An exposed leucine, flanked by an aspartate and a methionine, marks this site on a bacterial MORN repeat protein, where the strands mix acidic and hydrophobic side chains. The binder is an antibody Fv with a heavy chain (HC) and a light chain (LC).

The target: MKNNISYYTNGNMKEEHGYDEDGKLIFSNFFKENGKLDYSLDFDIKNRVVEKFIYNNSGDLMYQEFNDYDEDNYIREIFTYLEDDSFIVKVYKVGYKDLLFGWDEIIKKYDSIEIKYYNKYGQFQKRESIDE

The starting design: VH: EVQLVESGGGLVQPGGSLRLSCAASGYTLSKKYMHWVRQAPGKGLEWVGMIRPKYGSLRFNPNFKDRFTISADTSKNTAYLQMNSLRAEDTAVYYCATTERYDNYLDYWGQGTLVTVSS VL: DIQMTQSPSSLSASVGDRVTITCKSSQSLYAGPLGKYLLAWYQQKPGKAPKLLIYWASTLQSGVPSRFSGSGSGTDFTLTISSLQPEDFATYYCQQGIIPPWTFGQGTKVEIK

Every structure and outcome here reflects a computed view of the interface, not a laboratory measurement. Numbering is sequential along each chain, and residues without HC or LC are the target's. Each step modifies the incumbent, the best design so far.

HC Arg52 pairs with Glu51 and rests on Phe66, HC Leu58 touches Ile26, and HC Tyr102 touches Phe79. Do HC R52S, L58W and Y102I strengthen, weaken or preserve binding? They weaken it, by this prediction. No reliable pose emerges; the removed positive charge is one possible cause.

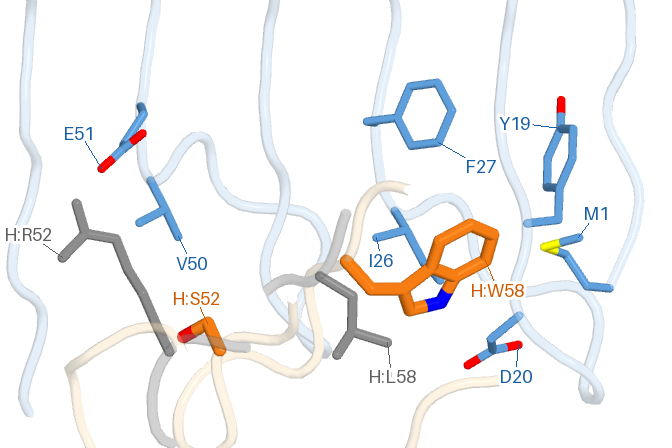
HC L58W and R52S appear near Ile26 and Glu51, with old side chains gray, new ones orange and target residues blue. Here and below, any dashes link polar atoms that lie close in one sampled model; the text goes by what most predictions agree on, which may be fewer bonds.

LC Ala31 lies against that exposed leucine, Leu61. How would binding shift with LC A31Q plus HC R52K and Y102F, at the Glu51 and Phe79 contacts? It is predicted to weaken sharply. The binder cannot be placed with confidence. Lysine keeps the charge, so arginine's shape may matter, though either other substitution could be responsible.

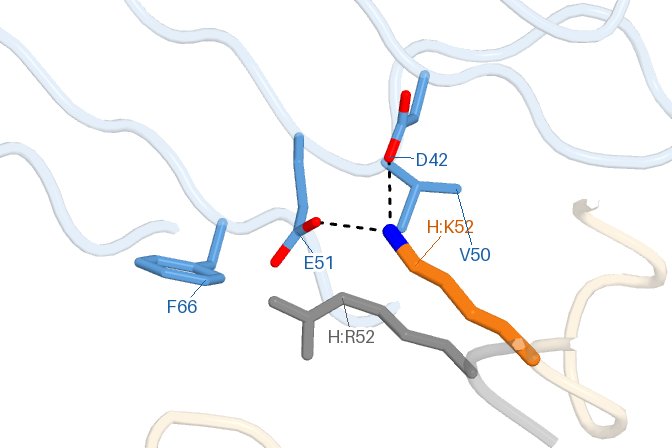
HC R52K is shown with Asp42, Glu51 and Phe66.

HC Arg59 lies on Phe27, hydrogen-bonds to Asn29 and Ser40, and pairs with Asp42, while LC Ser28 hydrogen-bonds to Asp60. Is binding stronger or weaker with HC R59I and LC S28R? Much weaker, as modelled. The pose is uncertain, but isoleucine cannot supply arginine's polar network, a plausible cost.

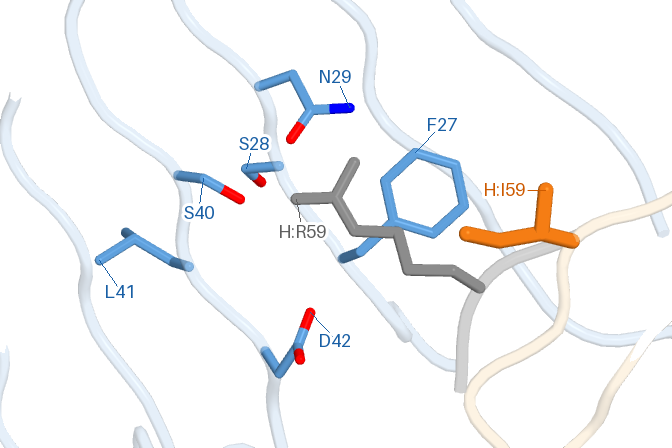
HC R59I is shown with Phe27, Asn29, Ser40 and Asp42.

LC Gly35 grazes Tyr81, and LC Ile98 touches Leu61 while its backbone bonds to target Tyr55. Are LC G35R and I98M good or bad for binding? Good, in the prediction, and both carry forward. The arginine reaches Asp85 and hydrogen-bonds to its backbone, while the methionine spreads across target Tyr55, Asp60 and Leu61. Longer reach at either position may explain the gain.

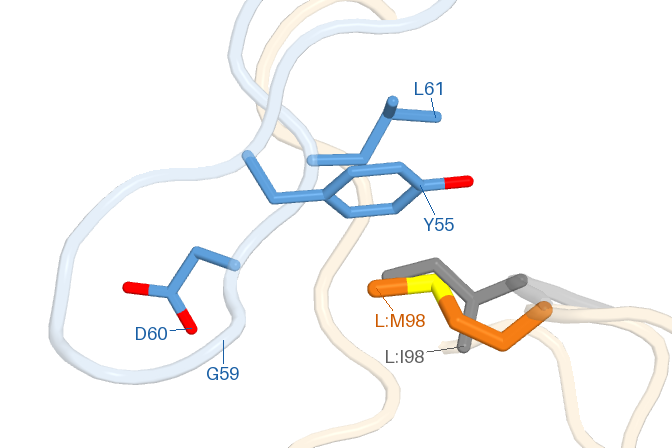
LC I98M is shown with target Tyr55, Asp60 and Leu61.

HC Gly56 only brushes Ile45. What happens if we combine HC G56E with LC M98L, replacing the new methionine? Predicted binding gets much weaker. The glutamate meets Ile45, and the leucine keeps target Tyr55 and Leu61 but misses Asp60. A branched side chain may fit less well here, or the acidic target may disfavor another carboxylate.

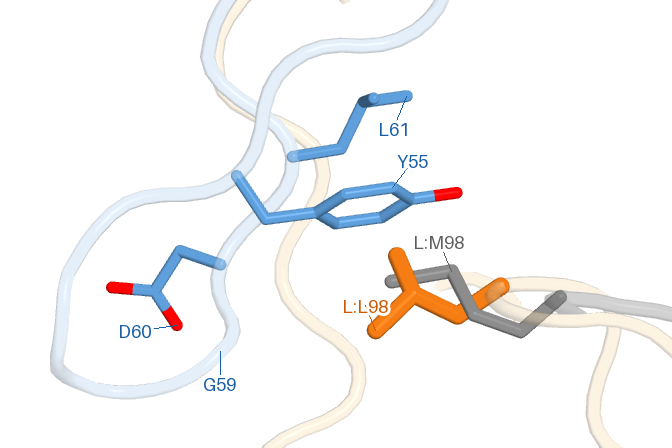
LC M98L is shown with target Tyr55, Asp60 and Leu61.

HC Arg52 now bridges Asp42 and Glu51, LC Tyr30 touches Asp60 and bonds backbone to backbone with Leu61, and LC Arg35 holds Asp85. Would HC R52E with LC Y30P and R35S be an upgrade? No, a large predicted downgrade. No dependable pose results. Glutamate probably repels the two acids, and proline, lacking a backbone NH, may disrupt the pairing with Leu61.

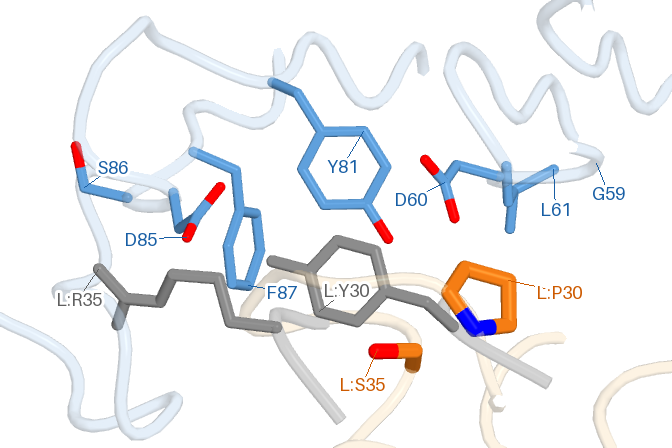
LC Y30P and R35S are shown with Asp60, Leu61 and Asp85.

HC Tyr55 sits against Asp44, Val50 and Asp68, hydrogen-bonding to Asp68 and the Ile45 backbone. LC Gln27 skims Lys36 and Gly59, and LC Ser28 bonds to Asp60. Do HC Y55W with LC Q27E and S28I strengthen, weaken or preserve binding? They weaken it greatly, by this computed estimate. The placement is unresolved, but removing two hydroxyls that bond to aspartates may be costly.

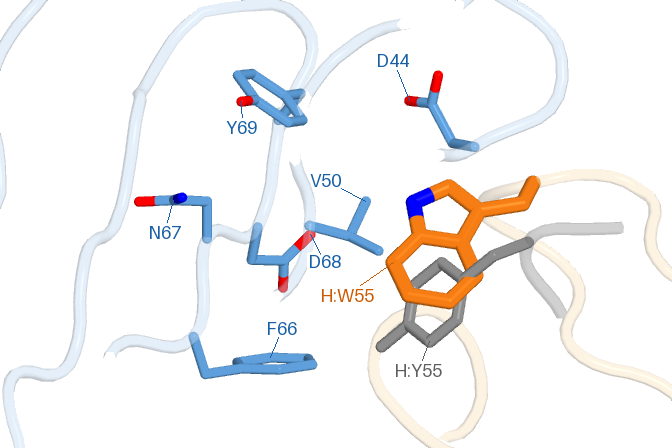
HC Y55W is shown with Asp44, Val50 and Asp68.

LC Pro33 nestles among Met62, Tyr63, Gln64 and Phe79. How would binding shift with LC P33A plus HC R52Y, at the bridge to Asp42 and Glu51? It is expected to fall steeply. With no trustworthy pose, the reason is a guess: tyrosine cannot form salt bridges, and alanine offers less surface and rigidity than proline.

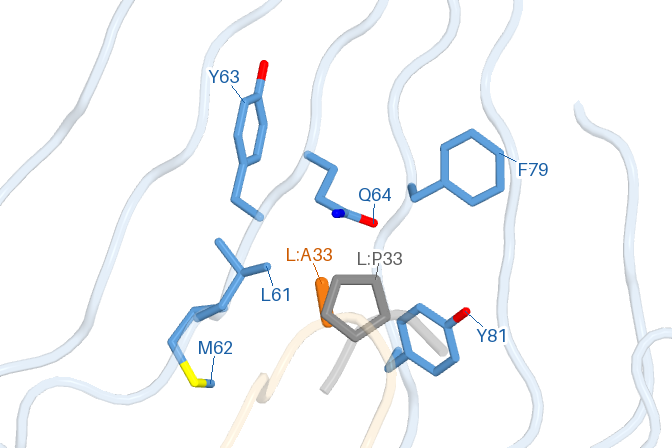
LC P33A is shown with Met62, Tyr63, Gln64 and Phe79.

HC Lys32 and HC Glu100 make no lasting target contact, and LC Leu34 just reaches Gln64. Is binding stronger or weaker with HC K32R, HC E100G and LC L34R? Stronger, as predicted, and all three join the incumbent. LC Arg34 lies along Gln64 and Phe79. That contact may help, as may a more positive charge facing an acidic target, but this step isolates neither effect.

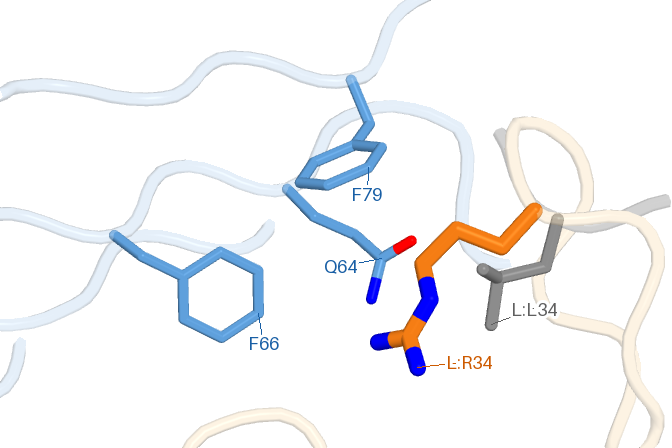
LC L34R is shown with Gln64, Phe66 and Phe79.

LC Arg35 now bonds to the backbones of Asp85 and Lys120 and leans on Phe87, while LC Ser28 still holds Asp60. Are LC S28H and R35M good or bad for binding? Very bad, in the prediction. No convincing pose is found. Methionine's side chain cannot donate those hydrogen bonds, and histidine may be too bulky beside Asp60.

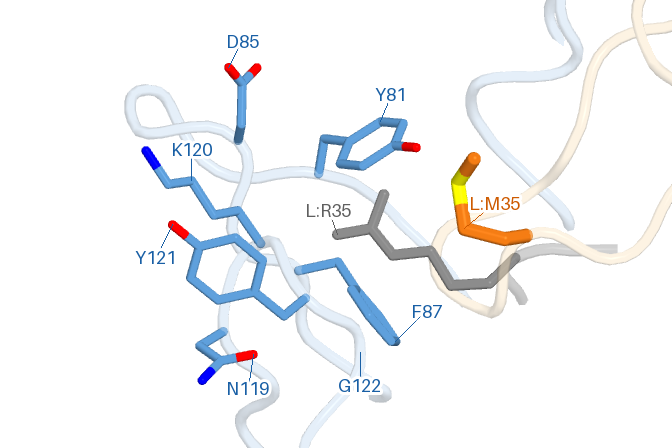
LC R35M, laid onto the earlier design's pose, is shown with Asp85, Phe87 and Lys120.

HC Tyr33 hydrogen-bonds to Glu51, HC Arg52 pairs with Asp42 and Glu51, and HC Tyr55 bonds to Asp68. What happens with HC Y33L, R52Y and Y55R? Modelled binding gets far weaker. The first two positions lose steady contact. HC Arg55 forms a salt bridge with Asp68 but sits near the like-charged Arg48, which probably makes it poor compensation.

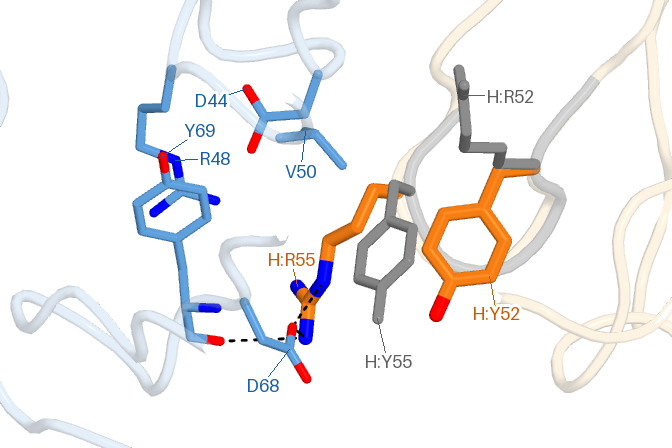
HC Y55R and R52Y are shown with Arg48 and Asp68, the old binder laid onto the new pose.

HC Lys31 now has no stable contact, LC Ala31 touches Leu61, and LC Met98 covers target Tyr55, Asp60 and Leu61. Would HC K31D with LC A31S and M98L be an upgrade? No, a large computed downgrade. The serine keeps Leu61, and the aspartate finds no partner. As in the earlier LC M98L step, leucine misses Asp60 while an acid is added elsewhere, so both remain suspects.

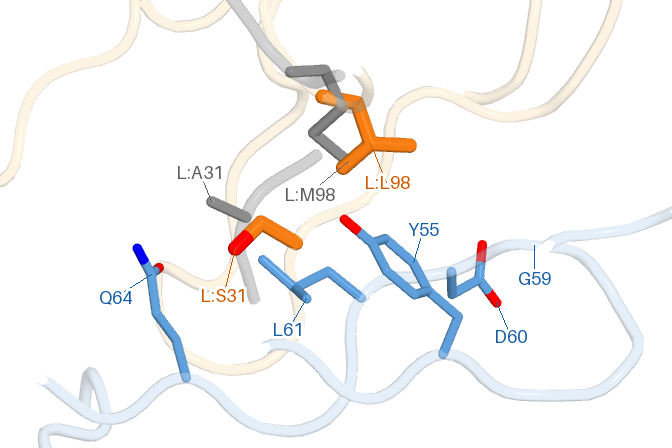
LC M98L and A31S are shown with target Tyr55, Asp60 and Leu61.

The LC Gly32 backbone bonds to Leu61 and Tyr81, and HC Tyr33 bonds to Glu51. Do HC Y33N and LC G32L strengthen, weaken or preserve binding? They weaken it, by this prediction. Asparagine, apparently too short, loses Glu51. The leucine keeps the Leu61 bond and meets Met62 but gives up the Tyr81 bond, possibly a poor trade.

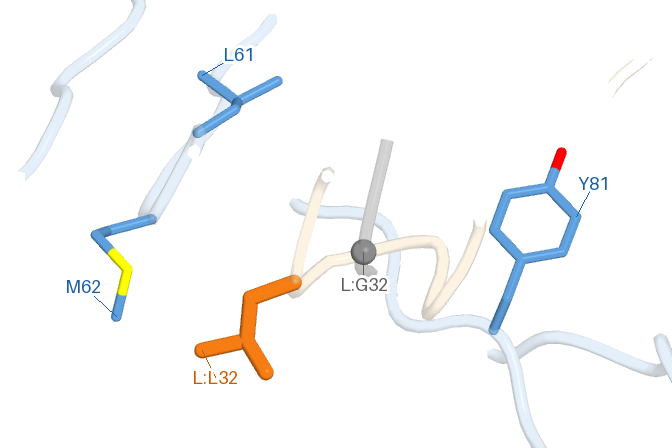
LC G32L is shown with Leu61, Met62 and Tyr81.

How would binding shift with HC Y33E, HC Y55F and LC G32S, replacing hydrogen-bond partners of Glu51, Asp68 and Tyr81, respectively? It is predicted to weaken. The glutamate puts like charge beside Glu51, the phenylalanine keeps its packing without the Asp68 bond, and the serine adds a bond to Leu61 but loses the one to Tyr81. Any of these could contribute.

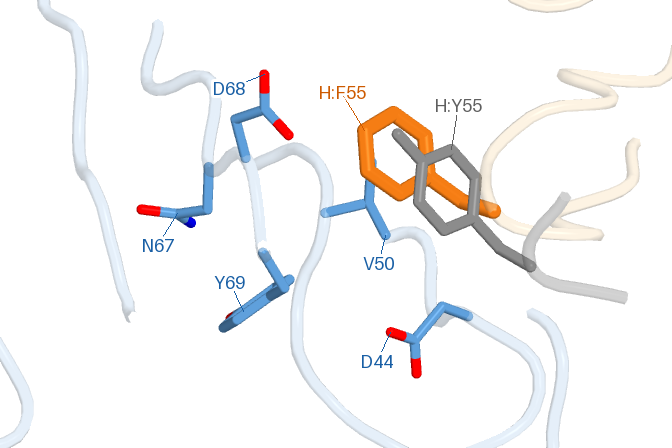
HC Y55F is shown with Asp44, Val50 and Asp68.

HC Tyr102 now touches Phe66 and hydrogen-bonds to Glu77. Is binding stronger or weaker with HC Y102F plus HC Y55W and LC G32K, at the Asp68 and Tyr81 contacts? Weaker, as modelled. Both new rings touch more of the target, the tryptophan bonds to the Tyr69 backbone, and the lysine meets Met62. However, these positions lose their hydrogen bonds to Glu77, Asp68 and Tyr81, which the extra packing seemingly cannot replace.

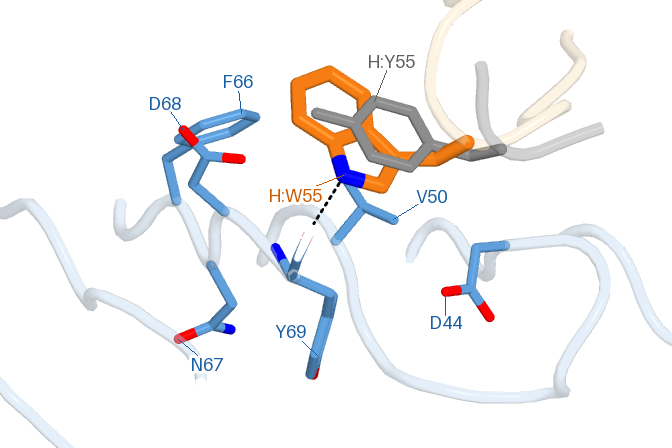
HC Y55W is shown with Phe66, Asp68 and Tyr69.

HC Tyr33 holds Glu51, HC Tyr55 holds Asp68, and LC Arg35 reaches Asp85, Phe87 and Lys120. Are HC Y33R, HC Y55R and LC R35M good or bad for binding? Very bad, by this prediction. The new arginines form salt bridges with Glu51 and Asp68, but HC Arg55 again approaches Arg48, and the methionine touches only Tyr81. Repulsion and lost bonds to the target backbone may outweigh the new pairs.

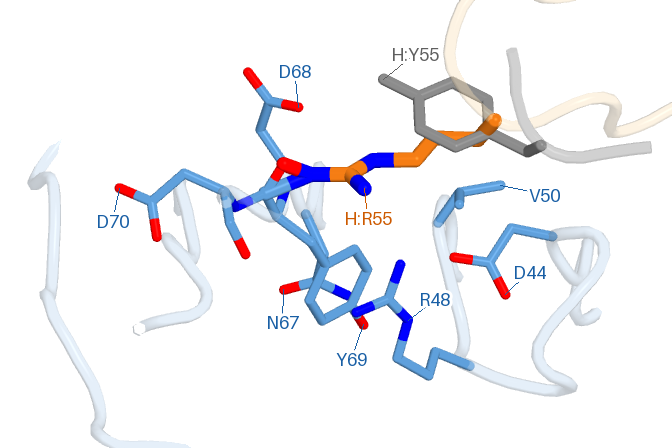
HC Y55R is shown with Asp44, Arg48, Asp68 and Tyr69.

The best design overall carries HC K32R and E100G with LC L34R, G35R and I98M. It is predicted to bind far better than the start, with moderate confidence in its interface.

Its sequence: VH: EVQLVESGGGLVQPGGSLRLSCAASGYTLSKRYMHWVRQAPGKGLEWVGMIRPKYGSLRFNPNFKDRFTISADTSKNTAYLQMNSLRAEDTAVYYCATTGRYDNYLDYWGQGTLVTVSS VL: DIQMTQSPSSLSASVGDRVTITCKSSQSLYAGPRRKYLLAWYQQKPGKAPKLLIYWASTLQSGVPSRFSGSGSGTDFTLTISSLQPEDFATYYCQQGMIPPWTFGQGTKVEIK

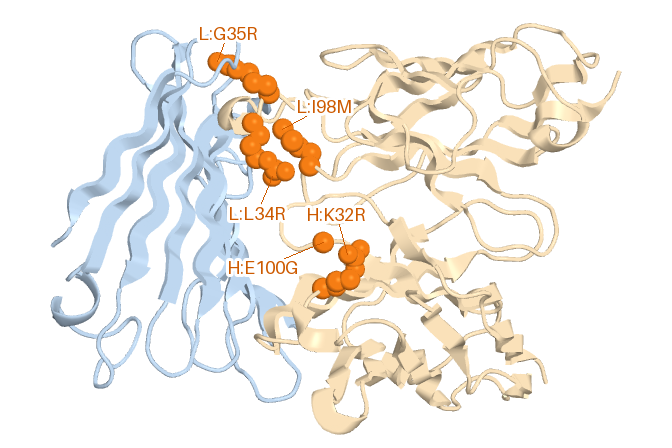
The final complex shows the target in pale blue and the binder in pale orange, with side chains that differ from the start as orange spheres.

The predictions favor a heavy chain that meets the target's acids with well-placed charges and hydroxyls. HC Arg52 pairs with Asp42 and Glu51, HC Arg59 with Asp42, and HC Lys54 and HC Arg101 with Asp68. Tyrosines at HC 33, 55 and 102 hydrogen-bond to Glu51, Asp68 and Glu77.

On the light chain, they favor backbone pairing with Leu61 through LC Tyr30 and LC Gly32, a small hydroxyl at LC 28 for Asp60, and LC Pro33 against Met62 and Phe79. Long, flexible side chains extend this patch: LC Arg34 over Gln64 and Phe79, LC Arg35 toward the Asp85 and Lys120 backbones, and LC Met98 across target Tyr55, Asp60 and Leu61.

They disfavor variants that add acids, replace HC Arg52 or the three heavy-chain tyrosines, or give LC Gly32 a side chain. Positive charge also seems to need careful placement, since arginine at HC 55 lands beside Arg48. Because every step combines substitutions, these preferences for single positions remain inferences.